The target is a 2Fe-2S iron-sulfur cluster binding domain-containing protein from Chitinophagaceae, possibly just one domain of it. Its site is a patch of loops and short helical stretches, rich in charged side chains. The binder is an antibody Fv with a heavy chain (HC) and a light chain (LC). All structures and changes in binding here come from computation, with nothing measured in the lab.

Target sequence: MQQKDISITVLIDEDRYELNTYEREYRNVMALIQDNLCPDEFGECGGQGRCCTCLVEVLNKNIELPAPQGNEAATLAKHHVTGPARRLSCHLLIDRKLNNLEIKLCRE

Starting antibody: VH: EVQLVESGGGLMRPGGSLKLSCAASGFTISDYLMSWVRQTPEKRLEWVAYIDPGDGNAYYADTEKGRFTISRDNAKNTLYLQLSSLKIEDTAMYYCVRDENGDDGTLYWGQGTSVTVSS VL: DIKMTQSPSSMYASLGERVTFTCKASQDIHNYFSWFQQRPGKSPKTLIYRASNLADGVPSRFSGSGSGQDYSLTISSLEYEDMGVYFCLQNFKLPLTFGGGTKLELK

Backbone model:
């Protein structure tokens, strides 16, 4: 089977987790986090992009992510989330551009 | 209204090639994850391939990798599946499926186009 | 690959009966799970997405439940138009995998 050649670092509160995966093993970053870490109160809308419980902050300065798609931009605006570094993890597809992604789960 | 209309199926011999088309209307095809799913004569559903929104990265089931190519033409709002090196076990009804782009998880299915491979 | 196992493979039921189908995943799929109906001669139609959400236009007699590895579809009062085959799908990990189907036949 394909080697896990994509590394994503997830910060939850004060804890740091390094998750290894391969391109499109999981539906999106939210699914990766749910399967490996099972955080409390994460992804309450089930990845429909209608709530912000899957919200993450991208800590990398130089990583290029696709622009918000589908209902992501509307949901972010509705919850007054500003800045290009905050994204819904349910809208982040895992391809090779996400290698070395470093994200922090946004609680509240 | 979301509509997906498949065409291009037919009767083929093993080793042949065929290109399936799926004309989409009511939405912009490049905004959604698009899939081909086939249903065998035994009525089993099998995922074949999908293509990501935006950049169009393509992914394939292991058993079809190297023989099938998914693509789209954004100007025509049309999804394609190129079938090559056809085998008898490729006999199926081929469905075009619109998956999500972050909205609800409802899959929209076309009516299907039939591919029969026999010697 | 995540295996989806549906039970039963077929059943007979009378109009007005309550029927329940089950689908078991070989691992936790975190509700990345859908139910589809395929009436005779038709393409599949989504009934339930994300385990428990009723798709638009689907009658309220259909409901989905479950979590983790175990999921169920219930028809509260069977109607003639419900005859067909019901499939489950996981879309948690690639490859996308479907259950083998449950054929519902009316008496």
């Amino acid at each position: 089977m394909q080697q896990k050649d994509i590394s994503i670092t997830v910060l939850i509160d004060e804890d740091r987790y390094e998750l290894n995966t391969y391109e499109r093993e999981y539906r999106n970053v939210m699914a990766l986090i749910q399967d490996n870490l099972c955080p409390d109160e994460f992804g309450e809308c089930g990845g429909q992009g209608r709530c912000c419980t899957c919200l993450v902050e991208v800590l990398n300065k130089n990583i290029e992510l696709p622009a918000p798609q589908g209902n992501e931009a509307a949901t972010l605006a509705k919850h007054h989330v500003t800045g290009p570094a905050r994204r819904l993890s349910c809208h982040l597809l895992i391809d090779r551009k996400l290698n070395n992604l470093e994200i922090k789960l946004c609680r509240e | 209204e979301v509509q997906l209309v498949e065409s291009g199926g037919g009767l083929m011999r093993p080793g042949g090639s065929l290109k399936l088309s799926c004309a989409a209307s009511g939405f912009t095809i490049s905004d959604y994850l698009m899939s081909w799913v086939r249903q065998t004569p035994e009525k089993r559903l099998e995922w074949v391939a999908y293509i990501d929104p935006g950049d169009g990265n393509a992914y394939y089931a292991d058993t079809e990798k190297g023989r099938f190519t998914i693509s789209r033409d954004n100007a025509k709002n049309t999804l394609y599946l190129q079938l090559s090196s056809l085998k008898i076990e490729d006999t199926a009804m081929y469905y075009c499926v619109r998956d999500e782009n972050g909205d609800d998880g409802t899959l929209y299915w076309g009516q299907g186009t039939s591919v029969t491979v026999s010697s | 690959d995540i295996k989806m196992t549906q039970s039963p493979s077929s059943m007979y039921a009378s109009l007005g009966e309550r029927v329940t189908f089950t689908c078991k995943a070989s691992q936790d799929i975190h509700n990345y799970f859908s139910w589809f109906q395929q009436r005779p001669g038709k393409s599949p139609k989504t009934l339930i997405y994300r385990a428990s959400n009723l798709a638009d236009g689907v009658p309220s007699r259909f409901s989905g439940s479950g979590s983790g590895q175990d999921y169920s579809l219930t028809i509260s009062s069977l109607e003639y138009e419900d005859m067909g085959v019901y499939f489950c799908l996981q879309n948690f990990k690639l490859p996308l995998t479907f259950g083998g189907g449950t054929k519902l036949e009316l008496k």

Numbering runs sequentially along each chain, and residues without an HC or LC label belong to the target. At the start, HC Tyr50 and HC Asp52 meet Arg24, while HC Asp99 and HC Glu100 pair with Arg27. CDR-L3 forms backbone hydrogen bonds with Glu25 and Arg27, and CDR-L1 rests against Ala31, Gln34 and Asp35. Each candidate is built on the best design so far, the current lead, and compared with it.

## Candidate 1

With HC Y50G, LC D28R and LC F92Y, predicted binding is much weaker. Glycine removes the CDR-H2 ring that packs on and hydrogen-bonds to Arg24. LC Asp28 in CDR-L1 only grazes Asp35, but LC Phe92 in CDR-L3 nestles against Tyr26, Ala31 and Asp35. The variant has no reliable pose, so the cause is unclear, and the starting design stays.

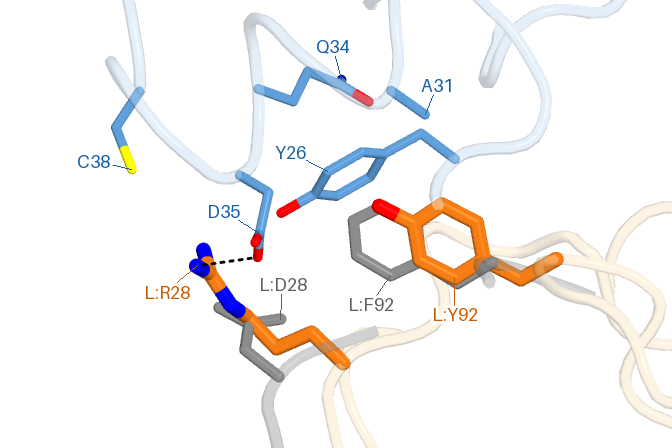
LC F92Y and LC D28R near Tyr26, Ala31 and Asp35, with old side chains gray, new ones orange and target residues blue. The close-ups each come from a single predicted structure, whose polar contacts are dashed; the text follows the consensus of the predictions, so the two can differ.

## Candidate 2

HC L33Y paired with LC F92Y gives far weaker predicted binding and is dropped. HC Leu33 in CDR-H1 hardly reaches Arg24, and again the variant's pose is uncertain. Both candidates so far add a hydroxyl to LC Phe92, which may crowd its seat, though the accompanying mutations could be responsible.

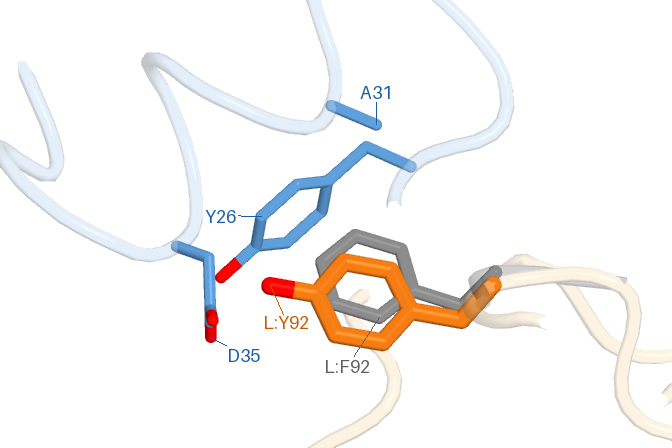
LC F92Y overlaid on the starting pose, with Tyr26, Ala31 and Asp35.

## Candidate 3

HC N101L, in CDR-H3, strengthens predicted binding and becomes the current lead. The asparagine only brushes Gly70 and His91, whereas leucine packs on Leu93. Covering that hydrophobic side chain plausibly explains the gain, which comes even as HC Glu100 loses its salt bridge to Arg27.

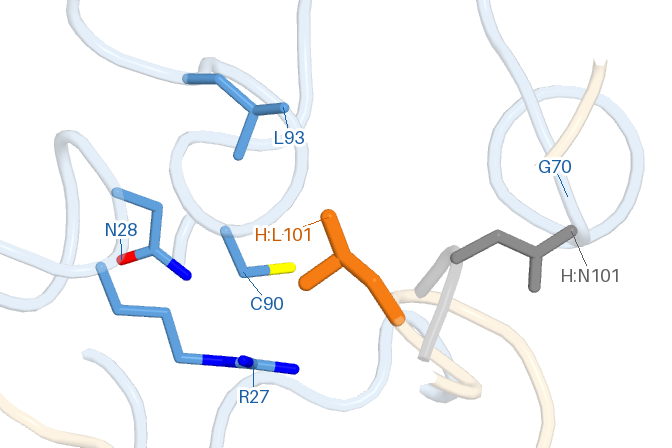
HC N101L among Arg27, Gly70 and Leu93.

## Candidate 4

Combining HC D31N with LC F92W makes predicted binding much weaker, so the lead stands. HC Asp31 in CDR-H1 has little contact beyond skimming Gln69, and the variant cannot be placed confidently. Every enlargement of LC Phe92 has now coincided with a large loss, suggesting limited room, although none is tested alone.

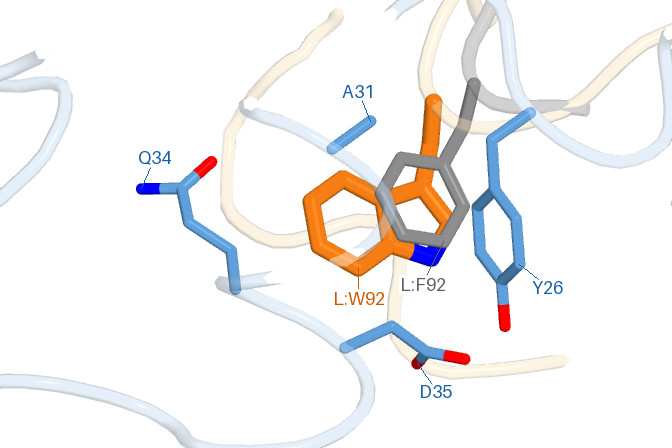
LC F92W beside Tyr26, Ala31, Gln34 and Asp35.

## Candidate 5

HC Y59F leaves predicted binding about the same and is not kept. In CDR-H2, phenylalanine preserves the packing on Glu23 and Arg24 but gives up tyrosine's hydrogen bond to Arg24. The hydroxyl seems dispensable, perhaps because water can serve that arginine equally well.

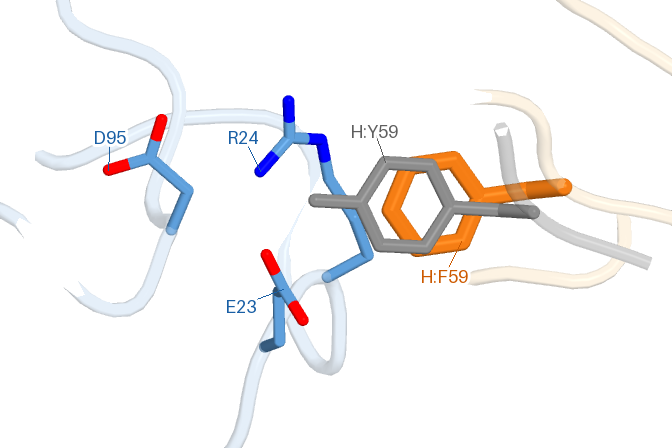
HC Y59F next to Glu23 and Arg24.

## Candidate 6

With LC H30R and LC Y49G, predicted binding is weaker, and the lead stays. In CDR-L1, arginine turns histidine's packing on Asp35 into a salt bridge and also touches Gln34. Meanwhile, framework residue LC Tyr49 loses its packing on Gln48 and the target's Arg50, along with a hydrogen bond to the latter. Losing the ring may cost more than the new charge pair returns.

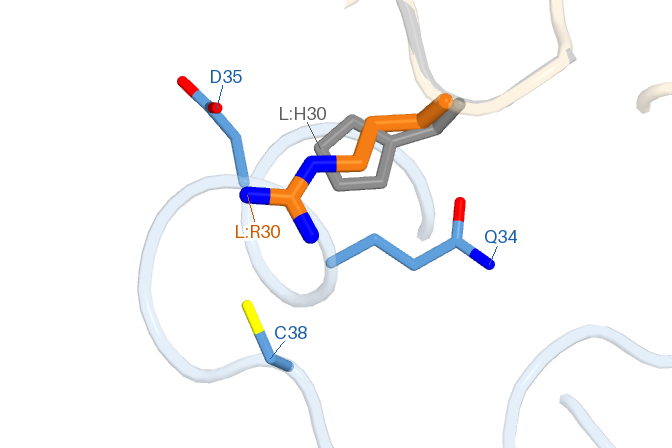
LC H30R near Gln34, Asp35 and Cys38.

## Candidate 7

HC E100D, LC N91E and LC L94M together yield stronger predicted binding, and all three enter the current lead. The contacts do little to explain it. The CDR-H3 acid remains marginal, brushing His91 instead of Gln48. In CDR-L3, methionine keeps leucine's packing on Arg24 and backbone bond to Glu25, and glutamate packs on Arg27 as asparagine did. A negative charge beside that arginine could help, but no salt bridge appears in this model.

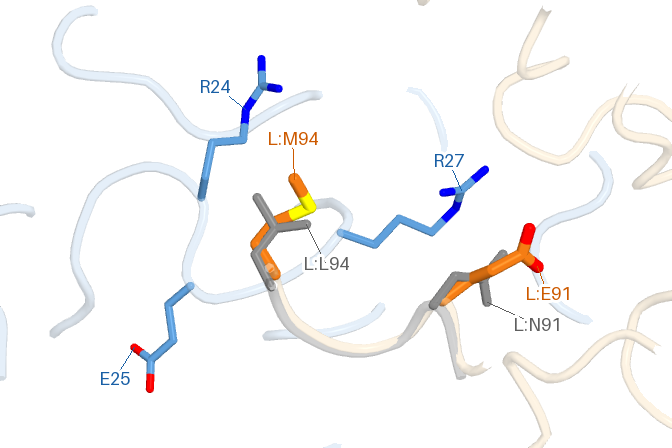
LC L94M and LC N91E alongside Arg24, Glu25 and Arg27.

## Candidate 8

Predicted binding hardly moves with LC N53L, which is set aside. This CDR-L2 asparagine has no consistent target contact, and leucine merely skims Gln48 and Gly49. A hydrophobic side chain probably earns little with so little surface to cover.

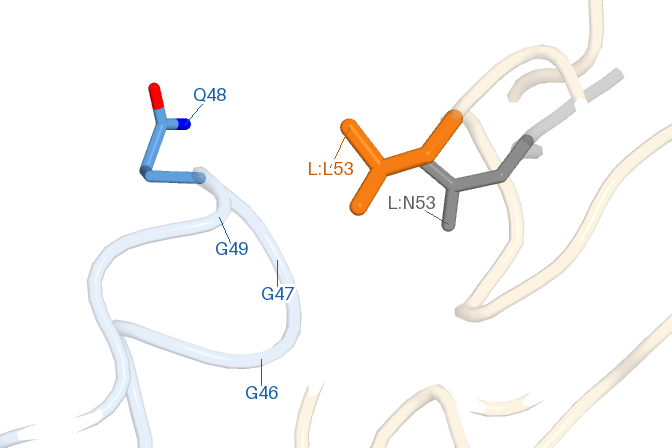
LC N53L near Gln48 and Gly49.

## Candidate 9

HC S30T, LC Y32L and LC F92D produce no clear change in predicted binding, so the lead holds. The CDR-H1 threonine loses a faint contact with Gln69. In CDR-L1, leucine still packs on Ala31 and Gln34, but lacks tyrosine's hydrogen bonds to them and its reach to Arg27 and Met30.

LC Asp92 keeps the backbone bond to Arg27, though it leaves Tyr26 and Ala31 and sits against the like-charged Asp35. A salt bridge appearing between LC Glu91 and Arg27 may compensate. In this combination, neither aromatic ring is essential.

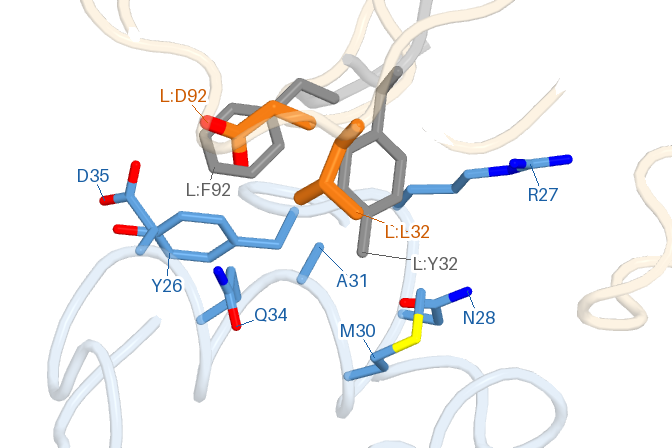
LC Y32L and LC F92D with Arg27, Met30, Ala31, Gln34 and Asp35.

## Candidate 10

After HC N57K, predicted binding is essentially unchanged, and the mutation is left behind. The CDR-H2 asparagine grazes Asp95, while lysine forms a salt bridge with Glu23. That pair may be too exposed to add much, or be offset by HC Asp55 now lying near the like-charged Asp95.

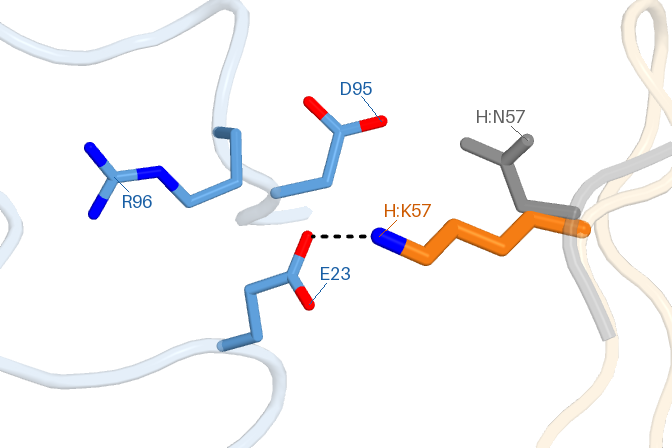
HC N57K near Glu23 and Asp95.

## Candidate 11

HC Y59W, HC D99S and HC D100S weaken predicted binding and are discarded. Tryptophan fails to keep tyrosine's contacts with Glu23 and Arg24. In CDR-H3, HC Ser99 forfeits the salt bridge to Arg27, although the backbone of HC Ser100 now hydrogen-bonds to it and LC Glu91 pairs with it. The lost ring packing, the lost acids or both could account for the decline.

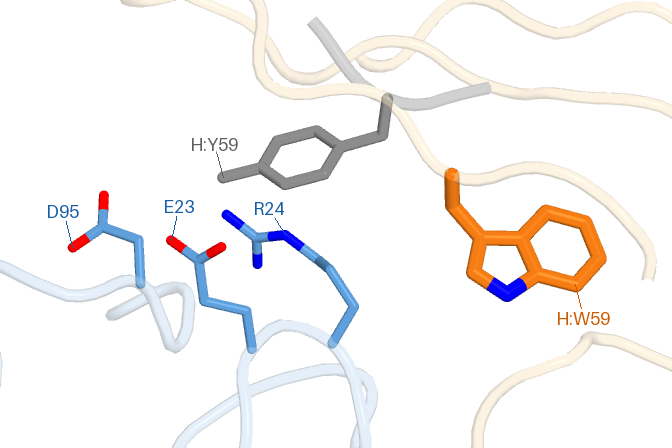
HC Y59W with Glu23, Arg24 and Asp95.

## Candidate 12

Predicted binding falls with HC D99E and LC R50L, so neither is adopted. The longer acid retains the Arg27 salt bridge. In CDR-L2, leucine packs on Gln48 where arginine packed on Gly46. Elsewhere, HC Pro53 leaves Gln69 and LC Tyr32 loses its bond to the Ala31 backbone, hinting at a small shift that either mutation could cause.

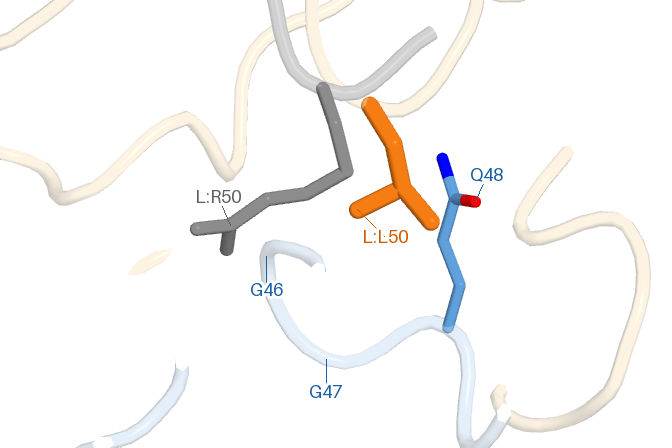
LC R50L beside Gly46, Gly47 and Gln48.

## Candidate 13

HC D104L makes no real difference to predicted binding, and the lead is retained. This CDR-H3 position goes from skimming Gln48 and the target's Arg50 to packing on Arg27, while LC Lys93 switches its salt bridge from Glu25 to Asp35. The rearranged contacts appear to balance out.

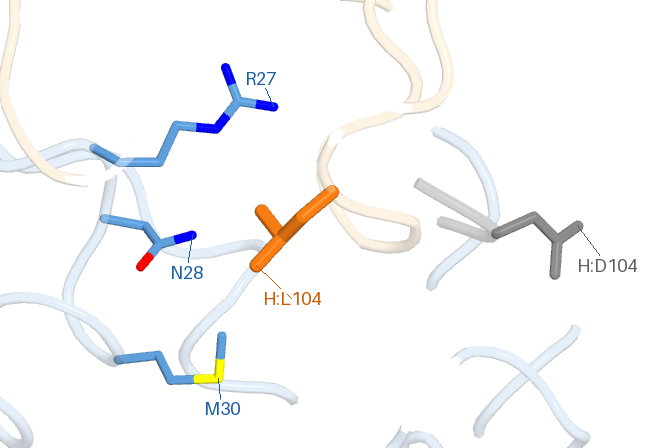
HC D104L near Arg27, Asn28 and Met30, with the previous binder overlaid on the new pose.

## Candidate 14

With LC K93Y, predicted binding stays level, and the lysine remains in the lead. Both side chains pack on Tyr26 from CDR-L3, but tyrosine trades the Glu25 salt bridge for a hydrogen bond to Asp35. A positive charge seems optional here.

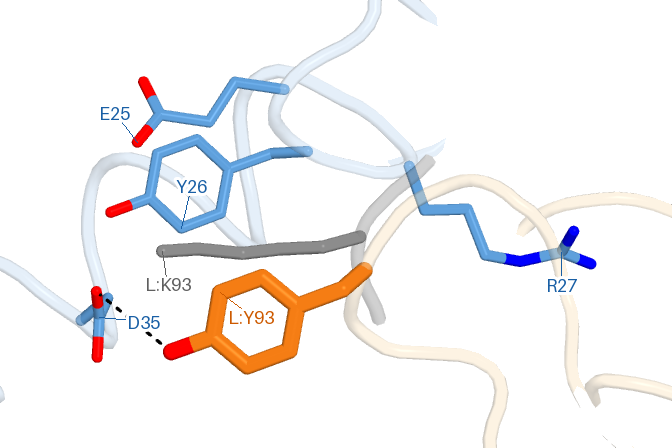
LC K93Y among Glu25, Tyr26 and Asp35.

## Candidate 15

HC L101S plus HC G102Q gives similar predicted binding and is not carried forward. Serine abandons leucine's packing on His91 and Leu93 but hydrogen-bonds to Arg27. Where glycine only brushed Arg27, glutamine packs on His91, and its backbone bonds to Asn71 and His91. These polar contacts may replace what leucine supplied, giving CDR-H3 a second way to sit.

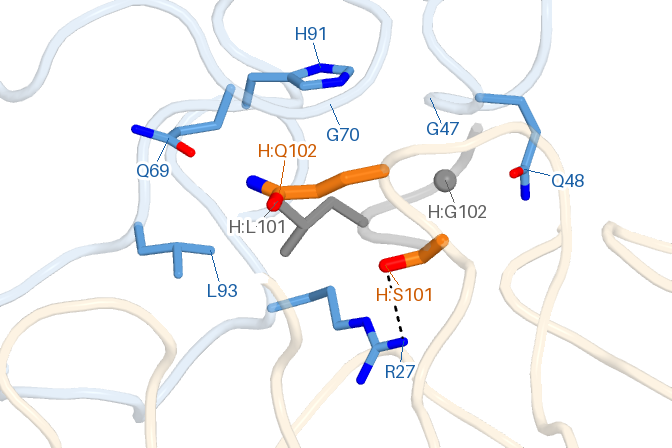
HC L101S and HC G102Q with Arg27, His91 and Leu93.

## Candidate 16

HC D55E, LC H30Y and LC E91N result in weaker predicted binding, leaving the lead in place. The CDR-H2 acid keeps its salt bridge to Lys97, and tyrosine packs more fully than histidine on Gln34 and Asp35. LC Asn91 still touches Arg27 but has no charge. This fits a benefit from the glutamate, though the other mutations, and LC Tyr32 losing hydrogen bonds to Ala31 and Gln34, cloud the inference.

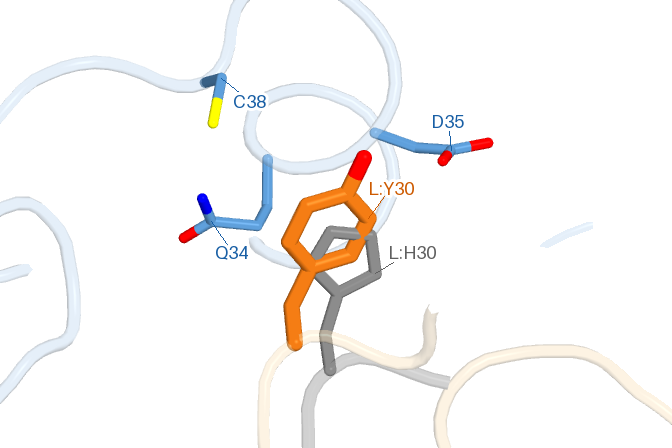
LC H30Y against Gln34 and Asp35.

## Candidate 17

Predicted binding is stronger with HC D103E and LC Y32F, and both join the lead. The longer CDR-H3 acid packs on Cys45 instead of Asn71. Phenylalanine keeps tyrosine's packing on Met30 and Ala31 while shedding its hydrogen bonds and its contacts with Arg27 and Gln34. LC Glu91 now pairs with Arg27, and LC Lys93 with Asp35 instead of Glu25. A plain ring may suit the nonpolar Met30 and Ala31, but the two mutations cannot be credited separately.

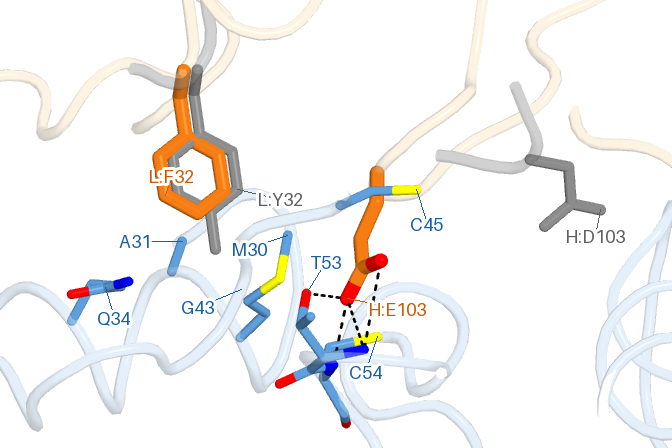
HC D103E and LC Y32F with Met30, Ala31 and Cys45, the previous binder overlaid on the new pose.

## The resulting design

Candidate 17 is the best overall, carrying HC E100D, N101L and D103E with LC Y32F, N91E and L94M. Its predicted binding is much stronger than the starting antibody's, and its modelled interface is moderately confident.

Final antibody: VH: EVQLVESGGGLMRPGGSLKLSCAASGFTISDYLMSWVRQTPEKRLEWVAYIDPGDGNAYYADTEKGRFTISRDNAKNTLYLQLSSLKIEDTAMYYCVRDDLGEDGTLYWGQGTSVTVSS VL: DIKMTQSPSSMYASLGERVTFTCKASQDIHNFFSWFQQRPGKSPKTLIYRASNLADGVPSRFSGSGSGQDYSLTISSLEYEDMGVYFCLQEFKMPLTFGGGTKLELK

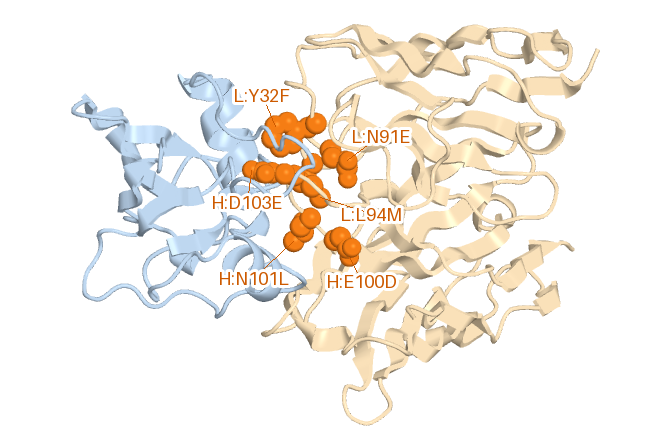
The whole complex, with the target pale blue, the antibody pale orange and side chains that differ from the start as orange spheres.

## What this target wants

The predictions favor acids facing the target's basic residues: HC Asp52 at Arg24, HC Asp99 and LC Glu91 at Arg27, and HC Asp55 at Lys97. Arg24 also takes ring packing from HC Tyr50 and from tyrosine or phenylalanine at HC position 59. CDR-L3 holds Glu25 and Arg27 through backbone bonds at positions 94 and 92.

Around that core, they favor nonpolar side chains on nonpolar surface. HC Leu101 on Leu93 is the only gain traced to a single mutation, although a polar serine and glutamine pair does about as well. LC Phe32 on Met30 and Ala31, LC Met94 on the two arginines and HC Glu103 against Cys45 all arrive in favorable combinations.

The changes to avoid, all seen only in combinations, are enlarging LC Phe92, stripping the rings from HC Tyr50 or LC Tyr49, putting tryptophan at HC position 59, swapping LC Arg50 for leucine and removing acids near Arg27. An extra salt bridge or a glancing hydrophobic contact at the rim brings little predicted benefit by itself.